A tyrosine on an exposed strand marks this site on peptidase S51 dipeptidase E from Erysipelotrichales, offering both an aromatic ring and hydrogen bonds.

Target: MNILLSSYDFHEEWAQDIIRPLLHQDMKVVVIPFSFDEKEVKTVDDYDQHYGVHGQHIPYILRPFHYYGIDDIEFVDYFRDDKETVQKKVMSADILFFTGGLPDQYFERLKQFELIPLIQKSSALIIGASAGAMIQFDHYHITPDDDYPEYHYQKGLGLVSGFEIEVHYCHSPVQDMGIQRVIEEKGLPTYTVANDGGILCYQDKLIPFGNAYLVNNSEDKEIFF

Starting 63-residue minibinder: MNALDELEEALGRLIEELVAAGNRKEAYFAVMRLADRIPSPALRRLVKEIIKDEFRRRARRRQ

Predicted starting complex, target first:
């Protein structure tokens, strides 16, 4: 079961009704914060500024789980944990949480620790935001932005397939062009996911919630985009 | 086993009992009316999709 988000704010009203029944206080969360940009994080001290105990992302990652009464939250440490320790933490999870950042660097770091088969076989609930949502796909499109100046496709974990998403959707012309291009090239159902939106993937069911919508160029519903 | 797998199993058993007590059409509308009482639009949609799948599976098995 997979949850695809644009932000970490799945404790807010737009997500509560779909998320709350999936979580209980005894669950163990394992966060895999390997999405960092190599230009920003070169040393363990740089890493600690992001994901150390007082790291800038920590309060925003912890807050939604704490809201649902989950306190058993463990982080994989890219610089300090060896491969065996990383794998053991990942296998212990009831929830795997995938952070935002750069999805291609994320994927390569997951390969480095040989985590891809373990994640693919996991029975955990998988929750990811931004890059952490995108890497859950077998393949996904990248709409051009400051980090990726050209439209392209990237390989992911292969946890979900048969559709596309546009994360952080804000009705920009660049995003709308990227969406139109992937529909033309792949012919797949394509969803917009705003910062207050998400998609629950349960078996073959895709349930958008909050500000997340199926793009439909021929149906009446597209007027809401 | 997650909460949605448990819900799916419980709905499947309920559907079988309601079909046995009446007919397939009445069972469908009964469970859909229960789902309509769910206040959350997203959760209501999810439960309705699960109900539809449970009926599709059973229709194919009986033909």
């Amino acid at each position: 079961m997979n949850i695809l988000l644009s932000s970490y704010d799945f404790h807010e009203e737009w997500a509560q009704d779909i998320i709350r029944p999936l979580l209980h206080q005894d669950m163990k969360v394992v966060v895999i914060p390997f999405s960092f940009d190599e230009k920003e994080v070169k040393t363990v001290d740089d890493y600690d500024q992001h994901y150390g105990v007082h790291g800038q992302h920590i309060p925003y990652i912890l807050r939604p789980f704490h809201y649902y009464g989950i306190d058993d939250i463990e982080f994989v440490d890219y610089f300090r944990d060896d491969k065996e320790t990383v794998q053991k933490k990942v296998m212990s999870a009831d929830i795997l949480f995938f952070t935002g950042g750069l999805p291609d660097q994320y994927f390569e770091r997951l390969k480095q620790f040989e985590l891809i088969p373990l994640i693919q076989k996991s029975s955990a609930l998988i929750i990811g935001a931004s890059a952490g949502a995108m890497i859950q796909f077998d393949h996904y499109h990248i709409t051009p932005d400051d980090d990726y100046p050209e439209y392209h496709y990237q390989k992911g974990l292969g946890l979900v397939s048969g559709f596309e998403i546009e994360v952080h959707y804000c009705h920009s012309p660049v995003q709308d062009m990227g969406i139109q291009r992937v529909i033309e090239e792949k012919g797949l159902p394509t969803y917009t996911v705003a910062n207050d939106g998400g998609i629950l993937c349960y078996q073959d069911k895709l349930i958008p919630f909050g500000n997340a919508y199926l793009v439909n160029n021929s149906e009446d519903k597209e007027i809401f985009f | 086993m997650n909460a949605l797998d448990e819900l799916e199993e419980a709905l499947g058993r309920l559907i079988e009992e309601l079909v046995a007590a009446g007919n397939r059409k009445e069972a469908y509308f009964a469970v859909m009316r229960l789902a309509d009482r769910i206040p959350s639009p997203a959760l209501r949609r999810l439960v309705k999709e699960i109900i539809k799948d449970e009926f599709r599976r059973r229709a194919r098995r009986r033909q």

All structures and outcomes here come from computation, not from an assay. Each round alters the reference, the best design so far. Substituted residues are the binder's, and their contact partners are the target's.

Q: Ala42 touches target Phe209, and Asp53 forms a salt bridge with Lys205. How does Ala42→Gln + Asp53→Met compare with the reference?

A: Its predicted affinity falls far short. No reliable pose emerges, perhaps through crowding at 42 and the lost salt bridge.

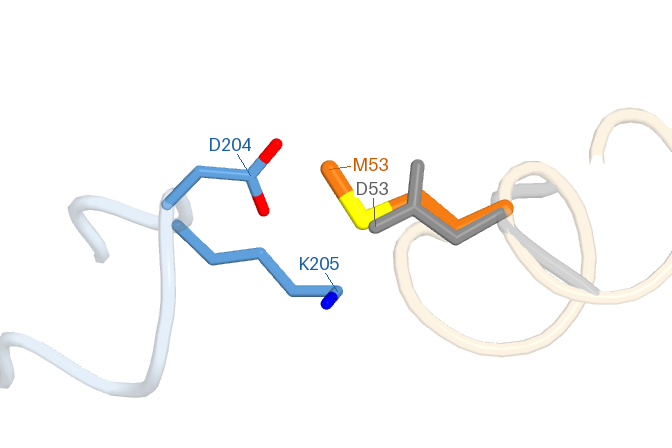
Asp53→Met overlaid on the reference pose by target Asp204 and Lys205, with the old side chain gray, the new orange and target residues blue. Only one of the repeated predictions is pictured each time, with dashes for its possible hydrogen bonds; the text goes by what most predictions agree on, which may be fewer bonds.

Q: Ala42 meets Phe209, and Arg57 lies near like-charged Lys205. Is Ala42→Ile + Arg57→Gly favourable?

A: No, it is predicted to be strongly unfavourable. Placement is uncertain; isoleucine may be too bulky, and glycine may loosen helix 3.

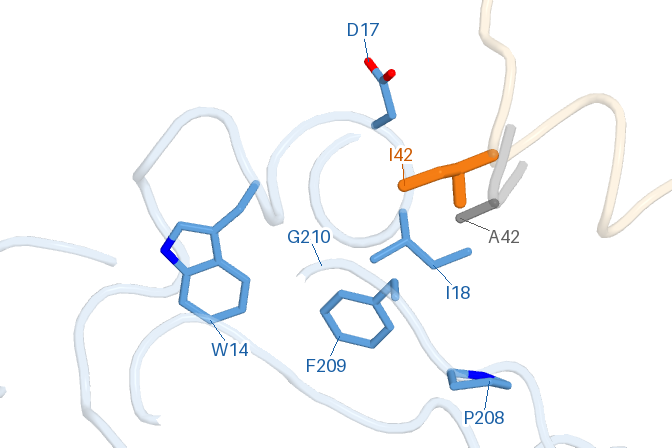
Ala42→Ile near target Ile18 and Phe209.

Q: Is Ala42→Lys + Leu46→Pro, changing contacts with Phe209 and with Ile18, Leu200 and Ile207 respectively, predicted to bind more strongly?

A: No, far more weakly, with no dependable pose. Proline probably disrupts helix 3, though lysine may contribute.

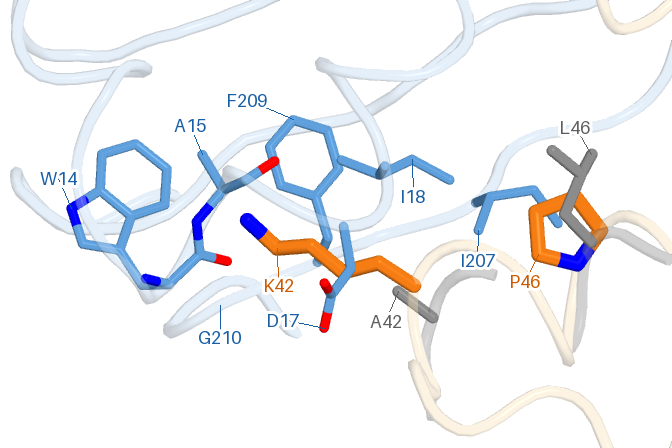
Ala42→Lys + Leu46→Pro overlaid near target Ile18, Ile207 and Phe209.

Q: Glu8 hydrogen-bonds to Gln203, and Glu49 rests against Lys205 and Ile207. Does Glu8→Val + Glu49→Arg qualify as an improvement?

A: It doesn't; predicted binding goes down. Contacts are unresolved, but valine cannot keep that bond, and arginine may fit poorly.

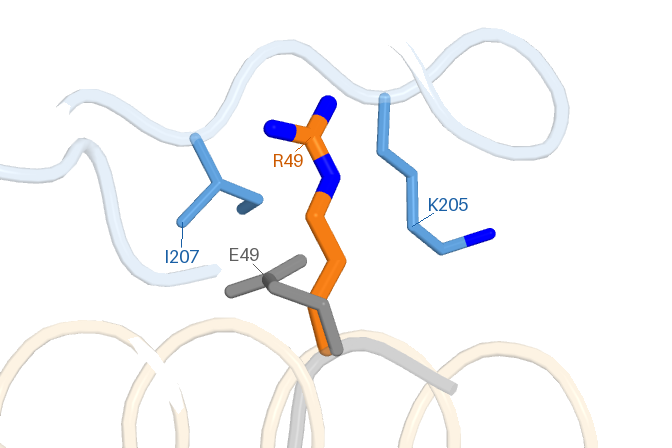
Glu49→Arg beside target Lys205 and Ile207.

Q: Asn2 touches Met1, Arg45 grazes Ile207 and Pro208, and Asp53 pairs with Lys205. How does Asn2→Gly + Arg45→Glu + Asp53→Glu rate?

A: Negative for predicted affinity. Without a trustworthy pose, the cause stays open.

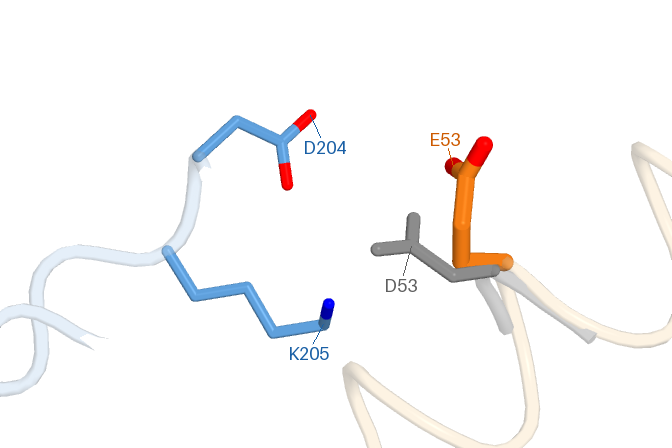
Asp53→Glu overlaid by target Asp204 and Lys205.

Q: Leu4, in helix 1, nestles against Met1, Leu22 and Tyr202, while Leu43 skims Asp17 and Ile18. Does Leu4→Gly + Leu43→Phe help or harm?

A: It greatly harms modelled binding. The binder finds no clear seat, plausibly because glycine removes a hydrophobic anchor.

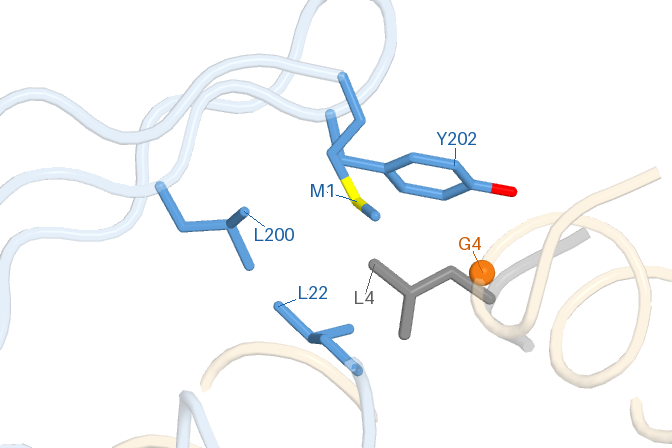
Leu4→Gly overlaid among target Met1, Leu22, Leu200 and Tyr202.

Q: Asp53 and Arg57 both neighbour Lys205. How does Asp53→Glu + Arg57→Gln compare with the reference?

A: It falls short in the prediction. The pose is uncertain and the reason unclear, since the acid remains and a repulsion should ease.

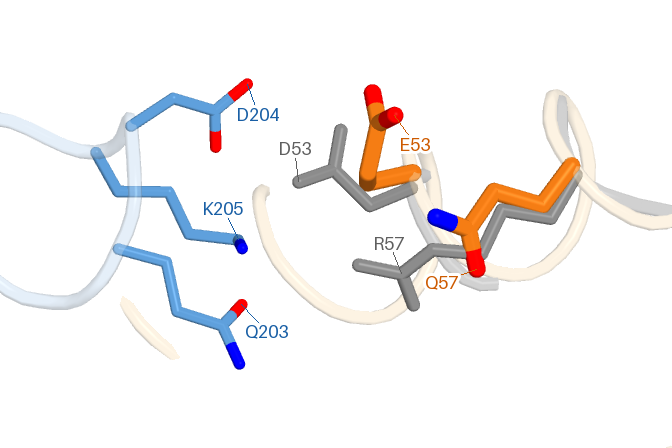
Asp53→Glu + Arg57→Gln overlaid by target Gln203, Asp204 and Lys205.

Q: Leu4 lies against Tyr202, and loop residue Ser40 hydrogen-bonds to Asp17. Is Leu4→Met + Ser40→Asp favourable?

A: No, it is computed to be very unfavourable. No firm pose results; target Asp17 may repel the new aspartate, although methionine's effect cannot be separated.

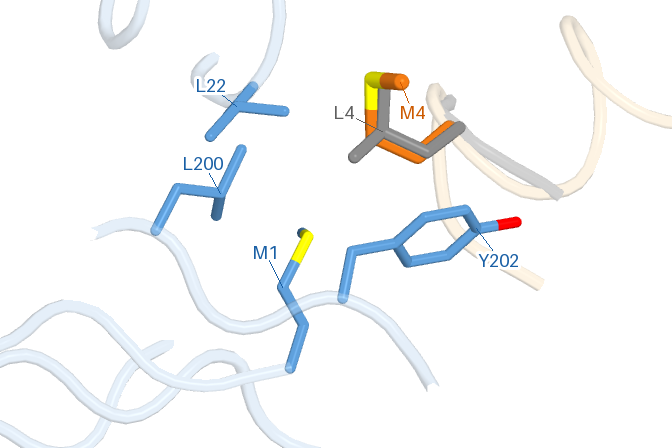
Leu4→Met overlaid near target Leu22 and Tyr202.

Q: Asn2 contacts Met1, and Leu43 brushes Asp17 and Ile18. Is Asn2→Trp + Leu43→Lys predicted to bind more strongly?

A: No, much more weakly, and its placement is unreliable. Tryptophan may not fit, or lysine may disturb helix packing.

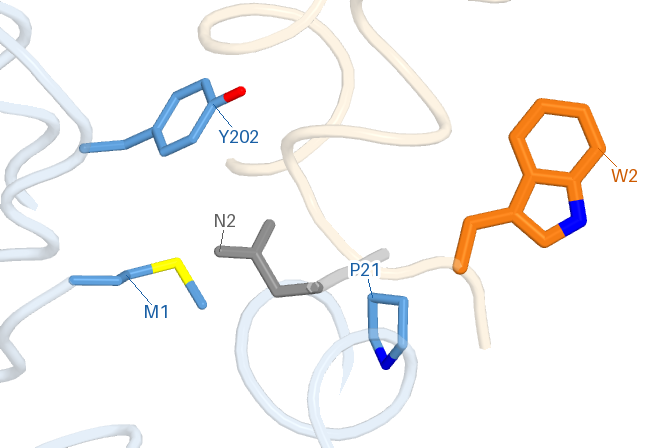
Asn2→Trp overlaid near target Met1, Pro21 and Tyr202.

Q: Does Asn2→Asp + Ala42→Val, at the Met1 and Phe209 contacts, qualify as an improvement?

A: It doesn't; expected binding drops steeply, leaving no credible pose. Every larger residue at 42 has accompanied a large loss, suggesting limited room, though none is tested alone.

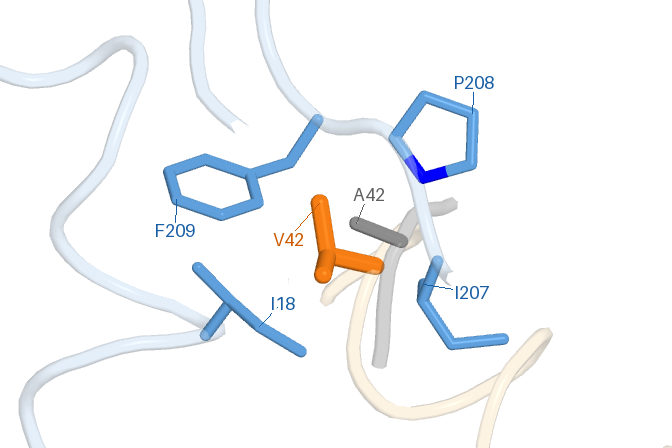
Ala42→Val overlaid near target Ile18 and Phe209.

Q: Asn2 touches Met1, while Ala20 and Glu26, in helices 1 and 2, lack steady partners. How does Asn2→Gln + Ala20→Ser + Glu26→Arg rate?

A: Negative, by prediction. There are no dependable new contacts to explain why.

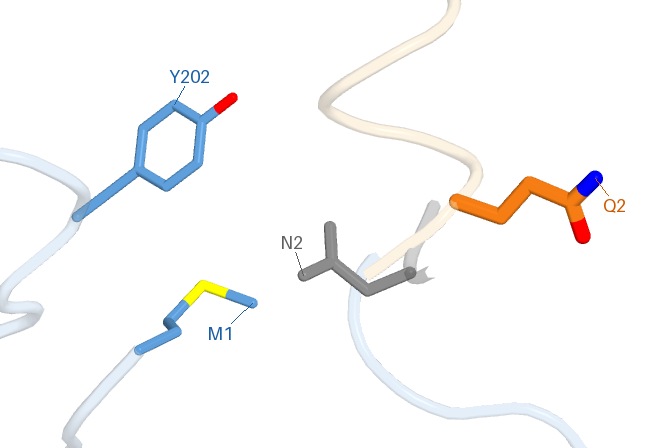
Asn2→Gln beside target Met1 and Tyr202.

Q: Glu8 hydrogen-bonds to Gln203, and Arg58, in helix 3, has no lasting contact. Does Glu8→Asp + Arg58→Tyr help or harm?

A: It helps predicted binding and becomes the reference. Asp8 only grazes Tyr202 and Gln203, and Tyr58 gains no steady partner, so contacts do not explain the gain.

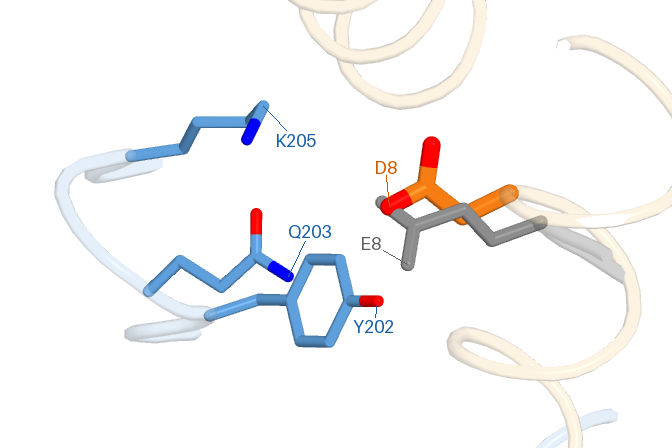
Glu8→Asp near target Tyr202, Gln203 and Lys205.

Q: Arg13 has no steady partner, while Arg45 now leans on Ile207 and Glu49 on Lys205. How does Arg13→Gln + Arg45→Leu + Glu49→Lys compare?

A: It is predicted to outperform the reference, and replaces it. Gln13 stays unengaged, Leu45 keeps Ile207, and Lys49 reaches both Lys205 and Ile207. Leucine and lysine's hydrocarbon stem may cover that nonpolar isoleucine better.

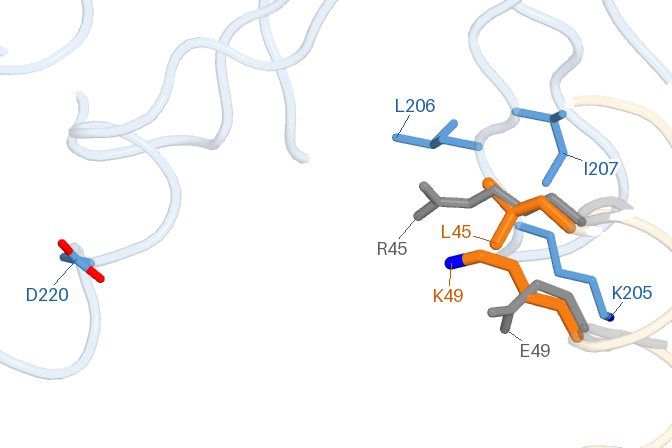
Arg45→Leu + Glu49→Lys near target Lys205 and Ile207.

Q: Leu46 covers Leu200 and Ile207, and Ile50 meets Tyr202 and Lys205. Is Leu46→Thr + Ile50→Glu favourable?

A: No, the prediction is highly unfavourable. The pose is unresolved; polar groups probably suit this greasy surface poorly.

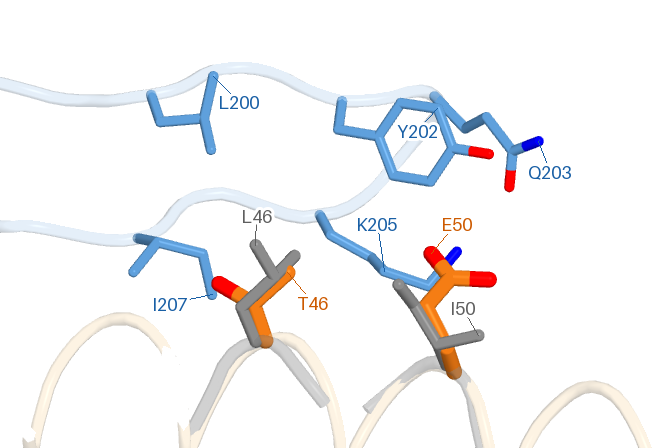
Leu46→Thr + Ile50→Glu overlaid by target Leu200, Tyr202, Lys205 and Ile207.

Q: Neither Phe55 nor Ala59 consistently touches the target. Is Phe55→Val + Ala59→Val predicted to bind more strongly?

A: No, far more weakly, with no settled pose. Contacts offer no explanation, but β-branched valines may destabilize helix 3.

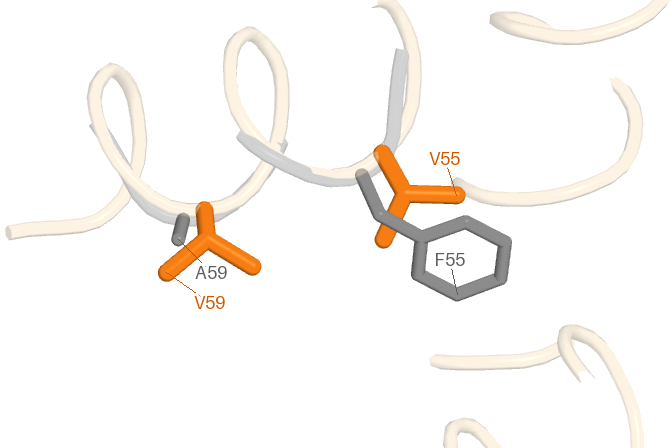
Phe55→Val + Ala59→Val overlaid on the reference pose, with no target residue close enough to draw.

Q: Leu4 touches Met1, Leu22 and Tyr202, Leu45 meets Ile207, and Arg57 now hydrogen-bonds to Gln203. Does Leu4→Gly + Leu45→Val + Arg57→His qualify as an improvement?

A: It doesn't; computed binding falls sharply. Placement is again doubtful with glycine at 4, consistent with lost hydrophobic packing.

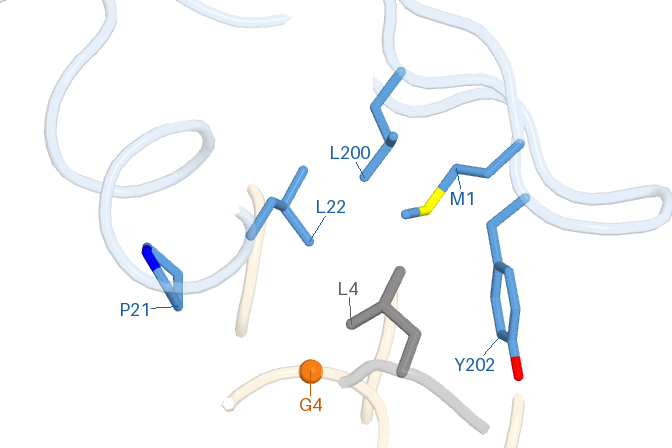
Leu4→Gly overlaid near target Pro21, Leu22 and Tyr202.

Q: Lys49 contacts Ile207, Ile50 contacts Tyr202, and both touch Lys205. How does Lys49→Arg + Ile50→Val rate?

A: Strongly negative for predicted affinity, without a reliable pose. Even these conservative substitutions may spoil a close fit, with arginine adding bulk and valine losing reach.

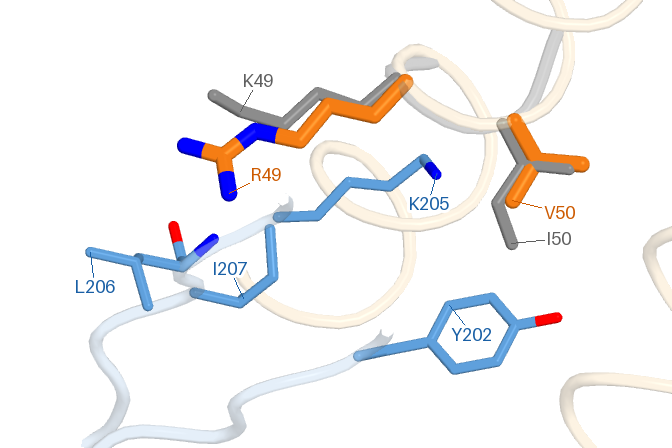
Lys49→Arg + Ile50→Val overlaid by target Tyr202, Lys205 and Ile207.

Q: Leu4 sits against Met1, Leu22 and Tyr202, and Asp53 bridges to Lys205. Does Leu4→Phe + Asp53→Glu help or harm?

A: It helps modelled binding and is kept. Phe4 trades Met1 for Pro21 and Leu200, retaining Leu22, Tyr202 and the backbone hydrogen bond to that tyrosine. Glu53 touches Lys205 without the salt bridge. Binder Ala3 gains target Pro21 and binder Leu43 gains Asp17, while binder Leu46 loses Leu200. The ring plausibly fills the hydrophobic patch better, though neither substitution is isolated.

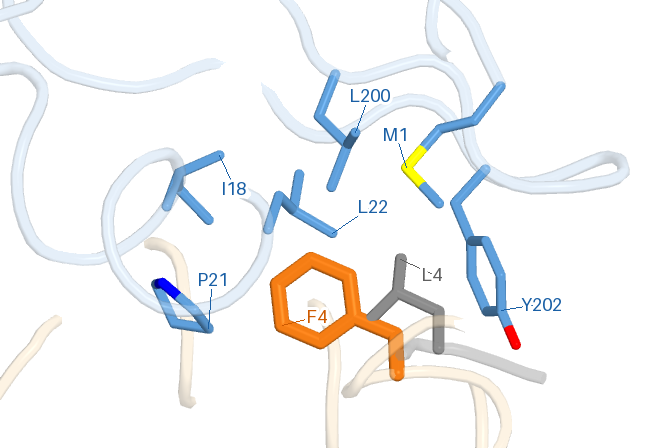
Leu4→Phe among target Pro21, Leu22, Leu200 and Tyr202.

The best design carries Leu4→Phe + Glu8→Asp + Arg13→Gln + Arg45→Leu + Glu49→Lys + Asp53→Glu + Arg58→Tyr. It has a confidently modelled interface and is predicted to bind far better than the start.

Final sequence: MNAFDELDEALGQLIEELVAAGNRKEAYFAVMRLADRIPSPALRLLVKKIIKEEFRRYARRRQ

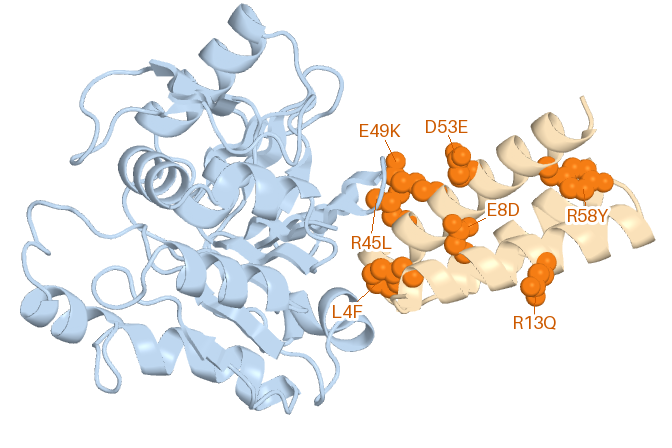
The final complex, with the target pale blue, the binder pale orange and side chains that differ from the start as orange spheres.

For this target, the predictions favour a large hydrophobic residue at binder position 4, best seen with phenylalanine against target Pro21, Leu22, Leu200 and Tyr202. Next door, binder Asp5 hydrogen-bonds to that tyrosine, and further along binder Ser40 does so to target Asp17.

On the binder's third helix, they favour small Ala42 against target Ile18 and Phe209, nonpolar Leu45 and Leu46 on Ile207, and Ile50 on Tyr202. Long side chains, Lys49 and Glu53, lie along target Lys205, where a salt bridge appears dispensable.

They disfavour glycine at 4, an acid at 40, bulk at 42, proline or polar residues in the hydrophobic face, arginine at 49, and valines at 55 and 59. Because every round combines substitutions, each of these preferences remains an inference.